Minibinder variants against an Enterococcus polysaccharide lyase beta-sandwich domain-containing protein

Target sequence, possibly one domain of the protein: MNEKGLKEYAEKEPVTILQNTPKIQAVKVKESGYLGINFWDNTGGELDGLKTDKPLSVLKKINEQEKSYTFADLAHTKTKITIELPNDFEAVRSMSEGITYDEQMGRFTIDFSQTSDTQKQIVVE

Starting minibinder, 84 residues: GFSPKILVIEFPEPITNKQLKYALFFSAEFIGEFAFYYDEKEKRLEVTLNLLDEEVLKIIIERFKEFFPDIDPSVIEELKKLFN

The predicted pose of the binder on its target:
């Protein structure tokens, strides 16, 4: 692909900015349906039904039968982070080591305190 | 362990909306490795480097040159020094 082709592809605007504030940055990728969110605030935040009590990066991917949520410890808190996912899934399919789920409260806890992993994942269906 | 580093890049003019979209897109693509925040009032791009290896750094440099073709060469040299 030549330089002109790269510019034409970029100008199709495959990326949409949903929010760009000091507390939250979020983008949606049209073709893949990915949603990326950075929660910068020390008290967390909420966007698109996702809630967190601390700084957190989230990448949501959707395919035909499942949604995956990848999380990263954006501010290197090295703590347990409590989150809520949008209430639009039927079951938890898998969780990375160090994630626990309280189904009664509808909350997940992601433990970054005892891991060198840069990412943790939850898959739902 | 590694402590995150924040690289601060100041621009004489505001970056374009297209440049911001691509910076934020690459933050999402490389989740857990780096993140971008652009302060429009200060015309300042902050790059948080959470886990940096030589291959990731090469990708960041290539994308900076692609999205910011007039970027000050001193910024590229600062990025390279992170490995020395």
């Amino acid at each position: 692909m030549n330089e002109k082709g790269l510019k034409e592809y970029a100008e199709k605007e495959p990326v949409t900015i949903l929010q760009n504030t000091p507390k939250i940055q979020a983008v949606k990728v049209k073709e893949s349906g990915y949603l990326g969110i950075n929660f910068w605030d020390n008290t967390g935040g909420e966007l698109d039904g996702l809630k967190t009590d601390k700084p957190l990066s989230v990448l949501k991917k959707i395919n035909e039968q499942e949604k995956s949520y990848t999380f990263a410890d954006l501010a290197h808190t090295k703590t347990k982070i409590t989150i809520e996912l949008p209430n639009d899934f039927e079951a938890v399919r898998s969780m990375s080591e160090g994630i626990t789920y309280d189904e009664q409260m509808g909350r997940f806890t992601i433990d970054f305190s005892q891991t060198s992993d840069t990412q943790k994942q939850i898959v739902v269906e | 362990g590694f402590s995150p580093k924040i690289l601060v890049i100041e621009f004489p003019e505001p970056i374009t909306n297209k440049q911001l979209k691509y910076a934020l897109f690459f933050s999402a693509e490389f989740i857990g490795e780096f993140a971008f925040y652009y302060d429009e009032k200060e015309k300042r791009l902050e790059v948080t480097l959470n886990l940096l290896d030589e291959e990731v750094l090469k990708i960041i440099i290539e994308r900076f040159k692609e999205f910011f073709p007039d970027i000050d060469p001193s910024v590229i040299e600062e990025l390279k020094k992170l490995f020395n």

The site spans the target's N-terminal helical region, a sheet face bearing Val15, Ile17, Val27 and Val29, and loops around Trp40, His76 and Thr118. In the starting design, binder helix 1 lays Leu20, Lys21, Leu24 and Phe25 along the sheet. Binder Ile31 sits among target Ser57, Val58, Leu59, Thr70 and Ala72, and binder strand 2 passes target Trp40.

Every structure and binding outcome described here comes from computation, not experiment. Each trial modifies the current lead, initially the starting design, and substitutions always refer to the binder.

1. Against the target, the p.Tyr37Arg variant is predicted to perform better than the starting design. On strand 2, Tyr37 rests against target Pro22 and Gln25. Arginine keeps Gln25 and exchanges Pro22 for Trp40, whose aromatic ring may suit its flat, positively charged end. Binder Glu40 and Asn50 also gain hydrogen bonds to target Asn20 and His76, respectively. The variant becomes the current lead.

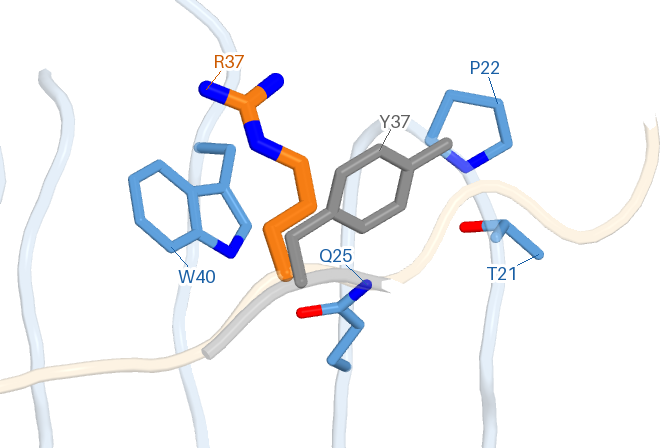
Close-up of p.Tyr37Arg, with the old side chain gray, the new one orange, and target Pro22, Gln25 and Trp40 blue. Throughout, dashed lines are the polar contacts of just the one model drawn; the text follows the consensus of the predictions, so the two can differ.

2. Assuming the binder acquires p.Leu24Val, the complex is expected to be far less stable. Leu24 reaches from helix 1 to target Ile17, Gln25 and Val27, whereas the variant cannot be placed reliably on the target. Valine is shorter and, being beta-branched, less suited to a helix, so it may both underfill this largely nonpolar patch and unsettle helix 1. Leucine stays.

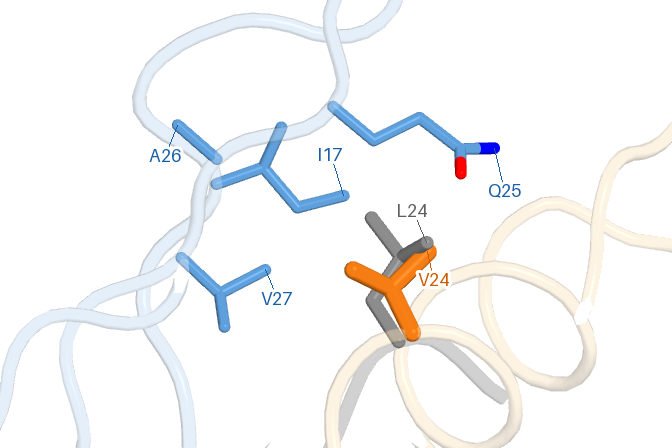
The p.Leu24Val substitution beside target Ile17, Gln25 and Val27.

3. For p.Leu20Phe/p.Tyr38Met/p.Glu40Asp, predicted binding is far lower. In the current lead, Leu20 on helix 1 lies against target Ile17 and Asn20, Tyr38 on strand 2 grazes Asn20, and loop residue Glu40 hydrogen-bonds to it. The variant has no dependable binding arrangement. Crowding by the phenylalanine ring is plausible, but all three changes surround the same target residue and cannot be separated. None is kept.

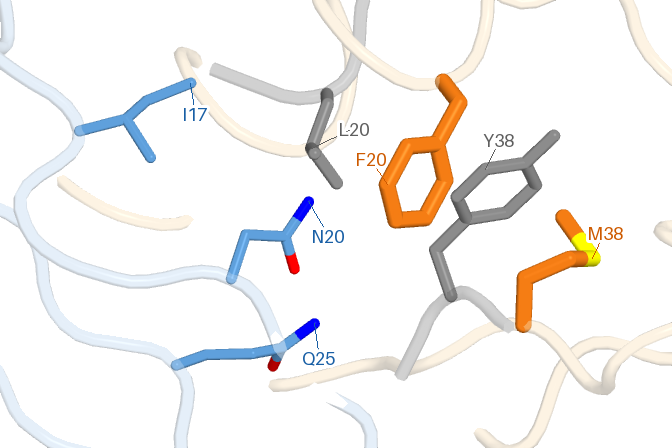
The p.Leu20Phe/p.Tyr38Met substitutions with target Ile17, Asn20 and Gln25.

4. The p.Thr48Ser variant is predicted to perform worse than the current lead. Thr48 on strand 3 only brushes target Trp40, while serine contacts it more fully and hydrogen-bonds to the target Leu74 backbone. However, binder Ile31, Ala35 and Glu40 lose their respective contacts with target Phe71, Trp40 and Asn20. The local gain may come at the expense of the wider fit, and threonine is retained.

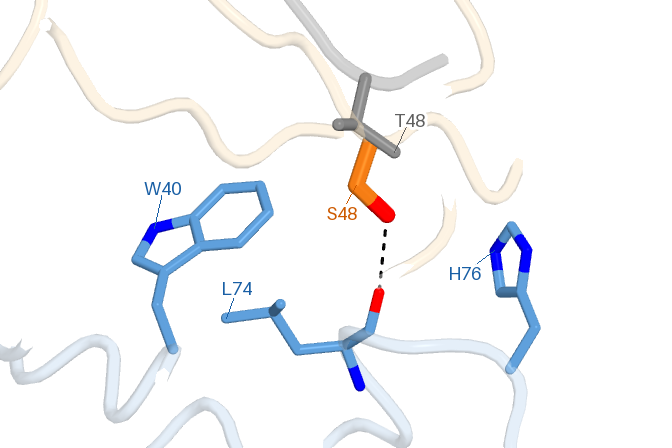
Target Trp40, Leu74 and His76 around p.Thr48Ser.

5. With p.Lys21Ala, the complex is expected to be about as stable as before. Alanine preserves this helix 1 position's packing against target Val15 and Ile17 but cannot make lysine's hydrogen bond to the Val15 backbone. The hydrogen bonds gained in trial 1 also disappear. New contacts from binder Tyr22 to target Val15 and binder Phe67 to target Leu6 may compensate. The current lead is unchanged.

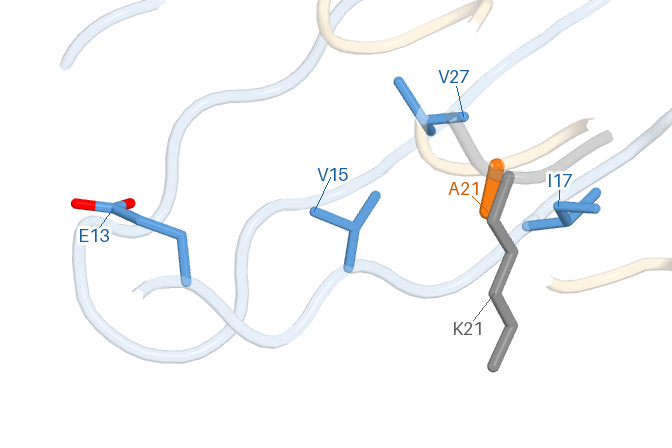
View of p.Lys21Ala with target Glu13, Val15 and Ile17.

6. For p.Ala28Gly, computed binding is steady. Ala28 on helix 1 makes only glancing contact with target Val27, Gly36 and Leu59, and glycine is similarly loose against Tyr34 and Leu59. The methyl group therefore seems to contribute little. The hydrogen bonds from binder Glu40 to target Asn20 and binder Asn50 to target His76 are again lost, suggesting that neither is essential. Glycine is not adopted.

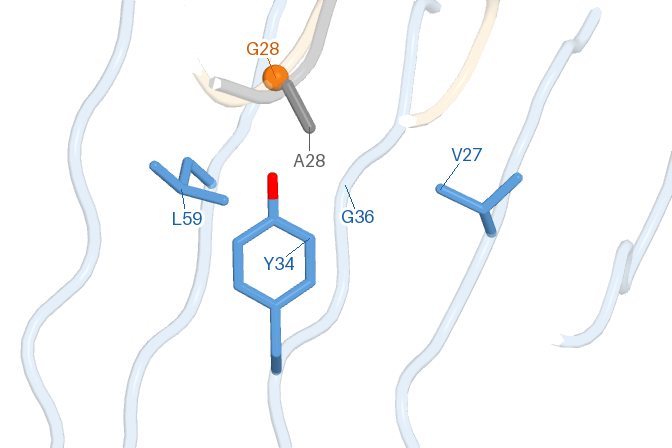
The p.Ala28Gly substitution near target Val27, Tyr34 and Leu59.

7. Against the target, the p.Arg63Ile variant is predicted to perform far better than the current lead. Arg63 on helix 2 leans on target Leu6, which isoleucine scarcely reaches, so direct contact does not explain the gain. Elsewhere, binder Pro4, Phe26 and Thr48 gain packing against target Ala75, Ala10 and Trp40, respectively. A compact, uncharged side chain may help the whole binder settle onto the site. The substitution is carried forward.

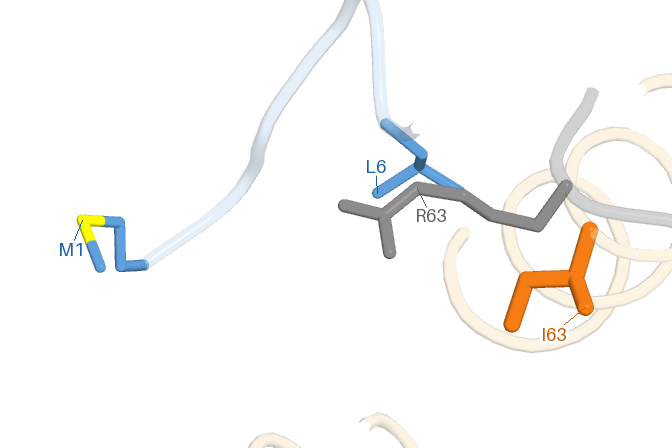
Close-up of p.Arg63Ile with target Met1 and Leu6.

8. Assuming the binder acquires p.Leu20Phe/p.Phe26Leu/p.Tyr38Trp, the modelled complex is far less stable. On helix 1, Leu20 contacts target Ile17 and Asn20, and Phe26 covers target Leu6 and Ala10. Tyr38 on strand 2 skims target Asn20 and Gln25. The variant's placement is too uncertain to assign new contacts. Sharing p.Leu20Phe with trial 3 makes that substitution suspect, but both trials also alter Tyr38. The set is dropped.

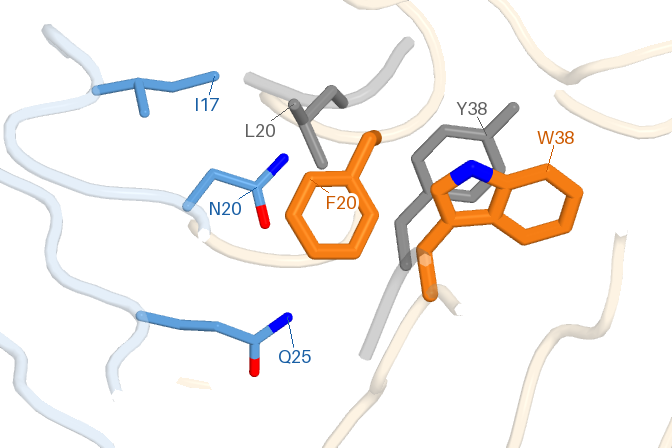
The p.Leu20Phe/p.Tyr38Trp substitutions beside target Ile17, Asn20 and Gln25.

9. For p.Pro4Ile, predicted binding is essentially unchanged. Proline and isoleucine both rest against target Ala75 and His76 from this loop, so either nonpolar side chain appears adequate. Binder Asn50 loses a hydrogen bond to target His76 without evident cost. The current lead keeps proline.

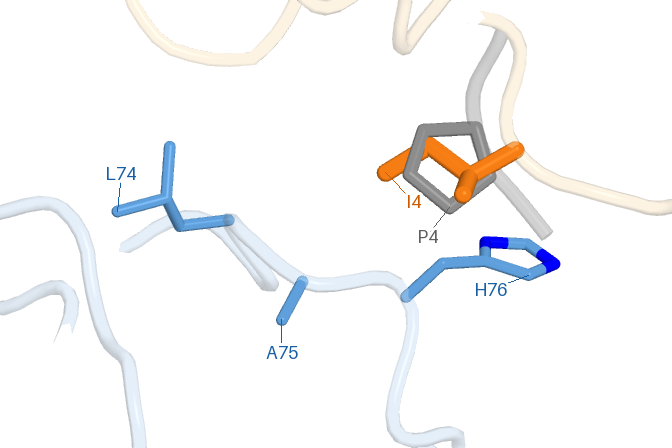
Target Leu74, Ala75 and His76 around p.Pro4Ile.

10. The p.Phe2Asn/p.Asn50Leu/p.Glu55Ser variant is predicted to perform better than the current lead. At loop position 50, leucine replaces side-chain hydrogen bonds to target His76 and the Leu74 backbone with nonpolar packing on Leu74, while its own backbone still bonds to His76. Loop residue 2 gives up its packing and backbone hydrogen bond at target His76, leaving only light contact. Residue 55 on helix 2 releases target Asn2, and binder Phe67 gains target Leu6. The leucine pairing is a plausible contributor, but no substitution is isolated. All three are carried forward.

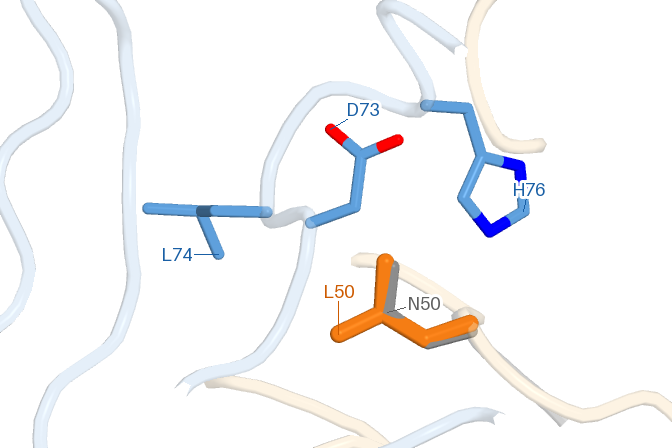
View of p.Asn50Leu with target Asp73, Leu74 and His76.

11. With p.Leu51Val, the complex is expected to remain about as stable. Both side chains meet target Thr118 from a binder loop. The shortening that is so costly in the prediction for position 24 is tolerated here, probably because valine still reaches its partner. Leu51 remains in the current lead.

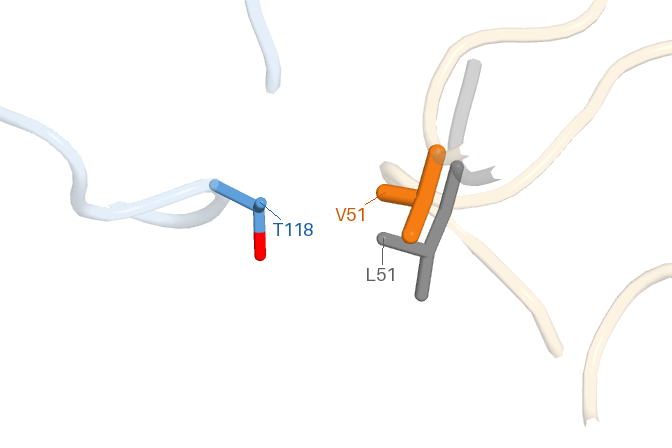
The p.Leu51Val substitution next to target Thr118.

12. For p.Leu50Met, modelled binding holds steady. Methionine keeps this loop's packing against target Leu74 and its backbone hydrogen bond to target His76, and also extends to target Ala72. The extra reach brings no clear benefit, perhaps because a more flexible chain costs more to hold in place. Leucine is retained.

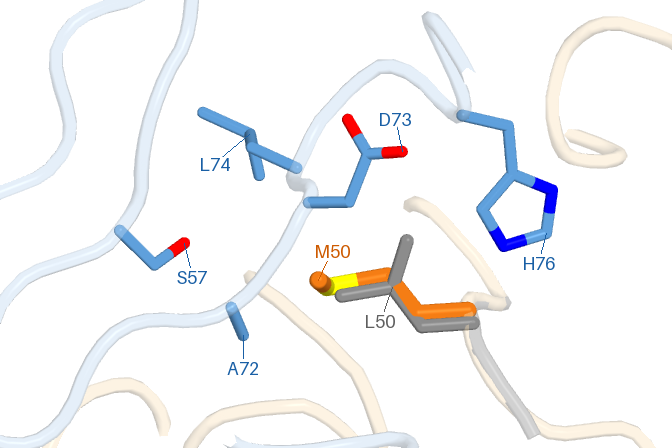
Close-up of p.Leu50Met with target Ala72, Leu74 and His76.

13. Against the target, the p.Asn2Lys/p.Glu62Gln/p.Glu66Asp variant is predicted to perform on par with the current lead. Loop residue 2 stays in marginal contact with target His76. On helix 2, Gln62 keeps target Leu6 and adds Glu3. The shorter Asp66 avoids the like charge of target Glu3 but loses the salt bridge to target Lys7, while still touching it. These effects may cancel, and the set is not kept.

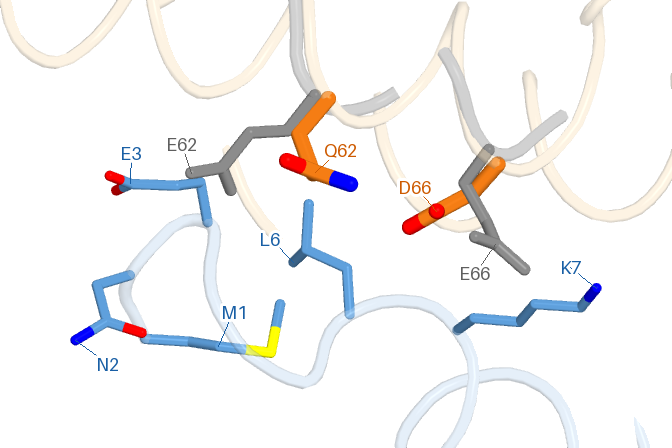
The p.Glu62Gln/p.Glu66Asp substitutions with target Glu3, Leu6 and Lys7.

14. Assuming the binder acquires p.Glu62Val, the computed complex is about as stable as before. Valine maintains the helix 2 contact with target Leu6 and adds Glu3, while binder Phe67 picks up target Ala10. The negative charge at position 62 thus appears dispensable, though removing it offers no clear advantage. The current lead stands.

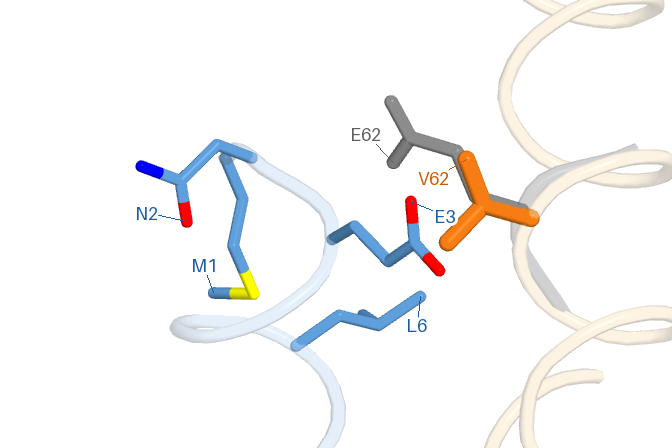
Target Glu3 and Leu6 beside p.Glu62Val.

15. For p.Asn2Lys/p.Glu29Phe/p.Lys65Asn, predicted binding is steady. Glu29 on helix 1 hydrogen-bonds to target Tyr9 and Tyr34. Phenylalanine forfeits those bonds but lies against target Met1 and Tyr9, possibly an even trade of polar for nonpolar contact. Loop residue 2 and helix 2 residue 65 remain at the fringes of target His76 and Glu3, respectively. None of the substitutions is carried forward.

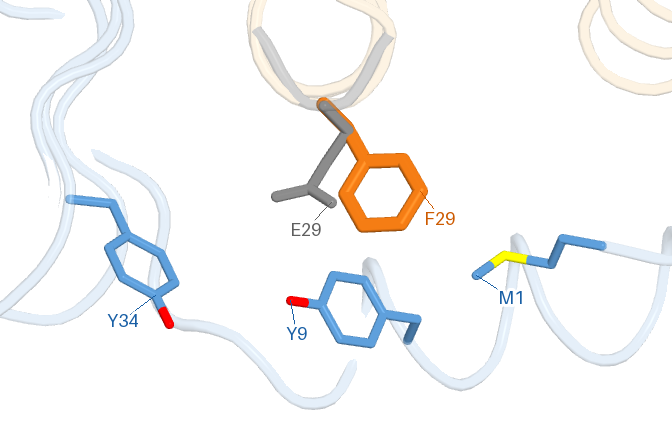
View of p.Glu29Phe with target Met1, Tyr9 and Tyr34.

16. The p.Glu62Thr variant is predicted to perform much like the current lead. As with valine, which it resembles in shape, threonine keeps target Leu6 and adds Glu3, so a hydroxyl seems to make little difference on this part of helix 2. Binder Ala28 loses its packing against target Tyr34. Threonine is not adopted.

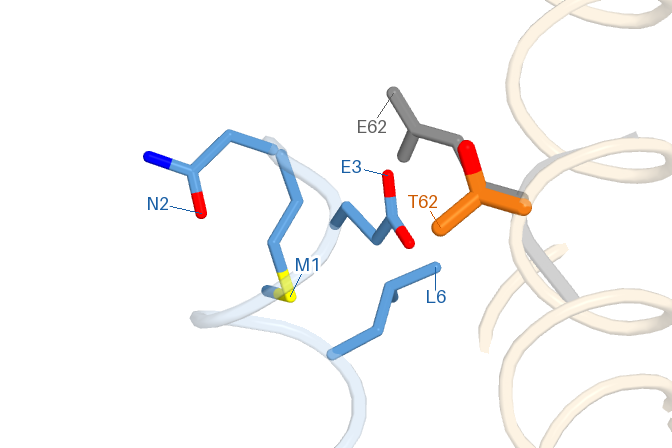
The p.Glu62Thr substitution near target Glu3 and Leu6.

17. With p.Glu29Trp, the expected stability of the complex is about the same. Tryptophan packs against target Tyr9 and Tyr34 in place of glutamate's hydrogen bonds to them. Along helix 1, binder Tyr22, Phe26 and Ala28 lose packing against target Glu11, Ala10 and Tyr34, respectively. The large ring may suit the tyrosines while slightly displacing its own helix. Glu29 stays.

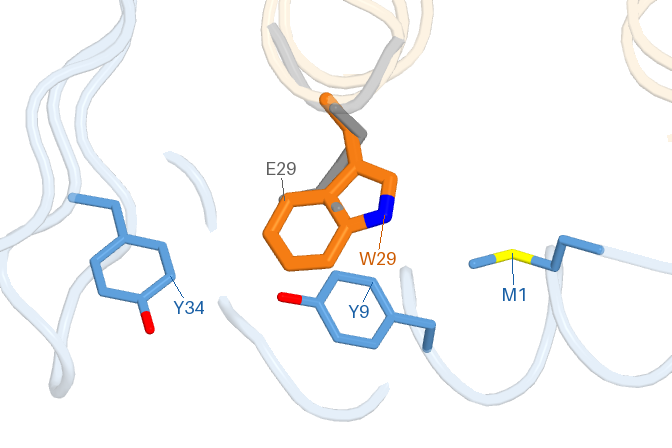
Close-up of p.Glu29Trp with target Met1, Tyr9 and Tyr34.

18. For p.Glu62His, computed binding is level with that of the current lead. Histidine retains glutamate's contact with target Leu6, lies against target Glu3 and hydrogen-bonds to that residue's backbone. The new bond may do little more than replace one with water. The substitution is not kept.

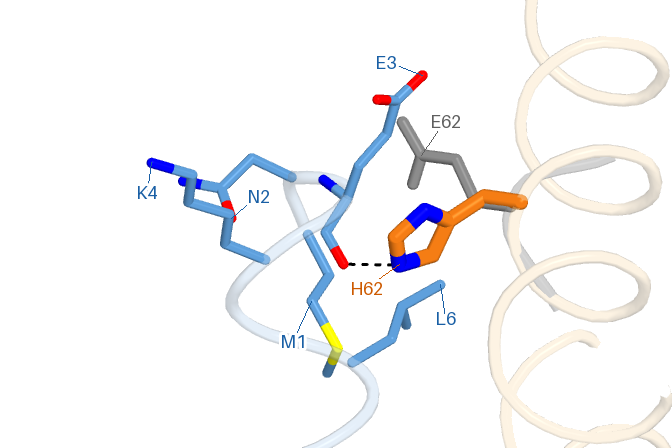
Target Glu3, Lys4 and Leu6 around p.Glu62His.

19. Against the target, the p.Glu62Ile variant is predicted to perform on par with the current lead. Like the other replacements here, isoleucine adds target Glu3 to the existing Leu6 contact. Binder Ala28 and Glu29 lose their interactions with target Tyr34, and binder Tyr22 no longer packs against target Glu11. Position 62 again appears permissive, and the current lead is unchanged.

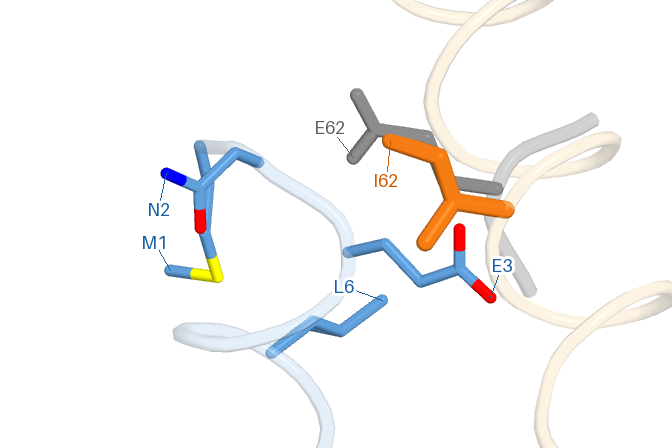
The p.Glu62Ile substitution with target Glu3 and Leu6.

The best design overall is the trial 10 variant, which carries p.Phe2Asn/p.Tyr37Arg/p.Asn50Leu/p.Glu55Ser/p.Arg63Ile. Its interface is modelled with confidence, and its predicted binding is far better than that of the starting design.

Final sequence: GNSPKILVIEFPEPITNKQLKYALFFSAEFIGEFAFRYDEKEKRLEVTLLLLDESVLKIIIEIFKEFFPDIDPSVIEELKKLFN

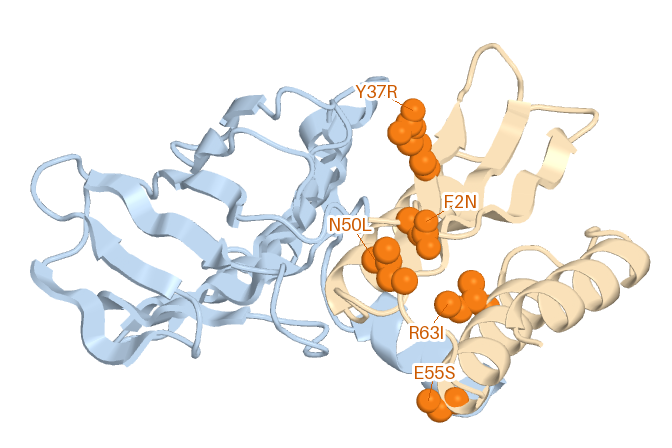
The whole final complex, with the target pale blue, the binder pale orange and side chains that differ from the start as orange spheres.

The predictions favor a binder that covers the target's nonpolar sheet face with helix 1: Leu20 at target Ile17, Leu24 across Ile17 and Val27, and Phe25 over Val15 and Val29. Binder Ile31 fills the patch around target Leu59 and Ala72, although neither it nor Phe25 is varied. Around this center, the favored binder residues are arginine rather than tyrosine at 37 and threonine rather than serine at 48, both beside target Trp40, and especially isoleucine rather than arginine at 63, whose effect seems indirect. Leucine or methionine at 50 suits target Leu74, though leucine's predicted benefit is seen only together with binder Asn2 and Ser55.

Binder positions 4, 21, 28, 29, 51 and 62 accept the alternatives tried, and added contacts there bring no clear predicted gain. The predictions argue most strongly against shortening Leu24 to valine and against combinations that put phenylalanine at 20 while replacing Tyr38, near target Ile17 and Asn20.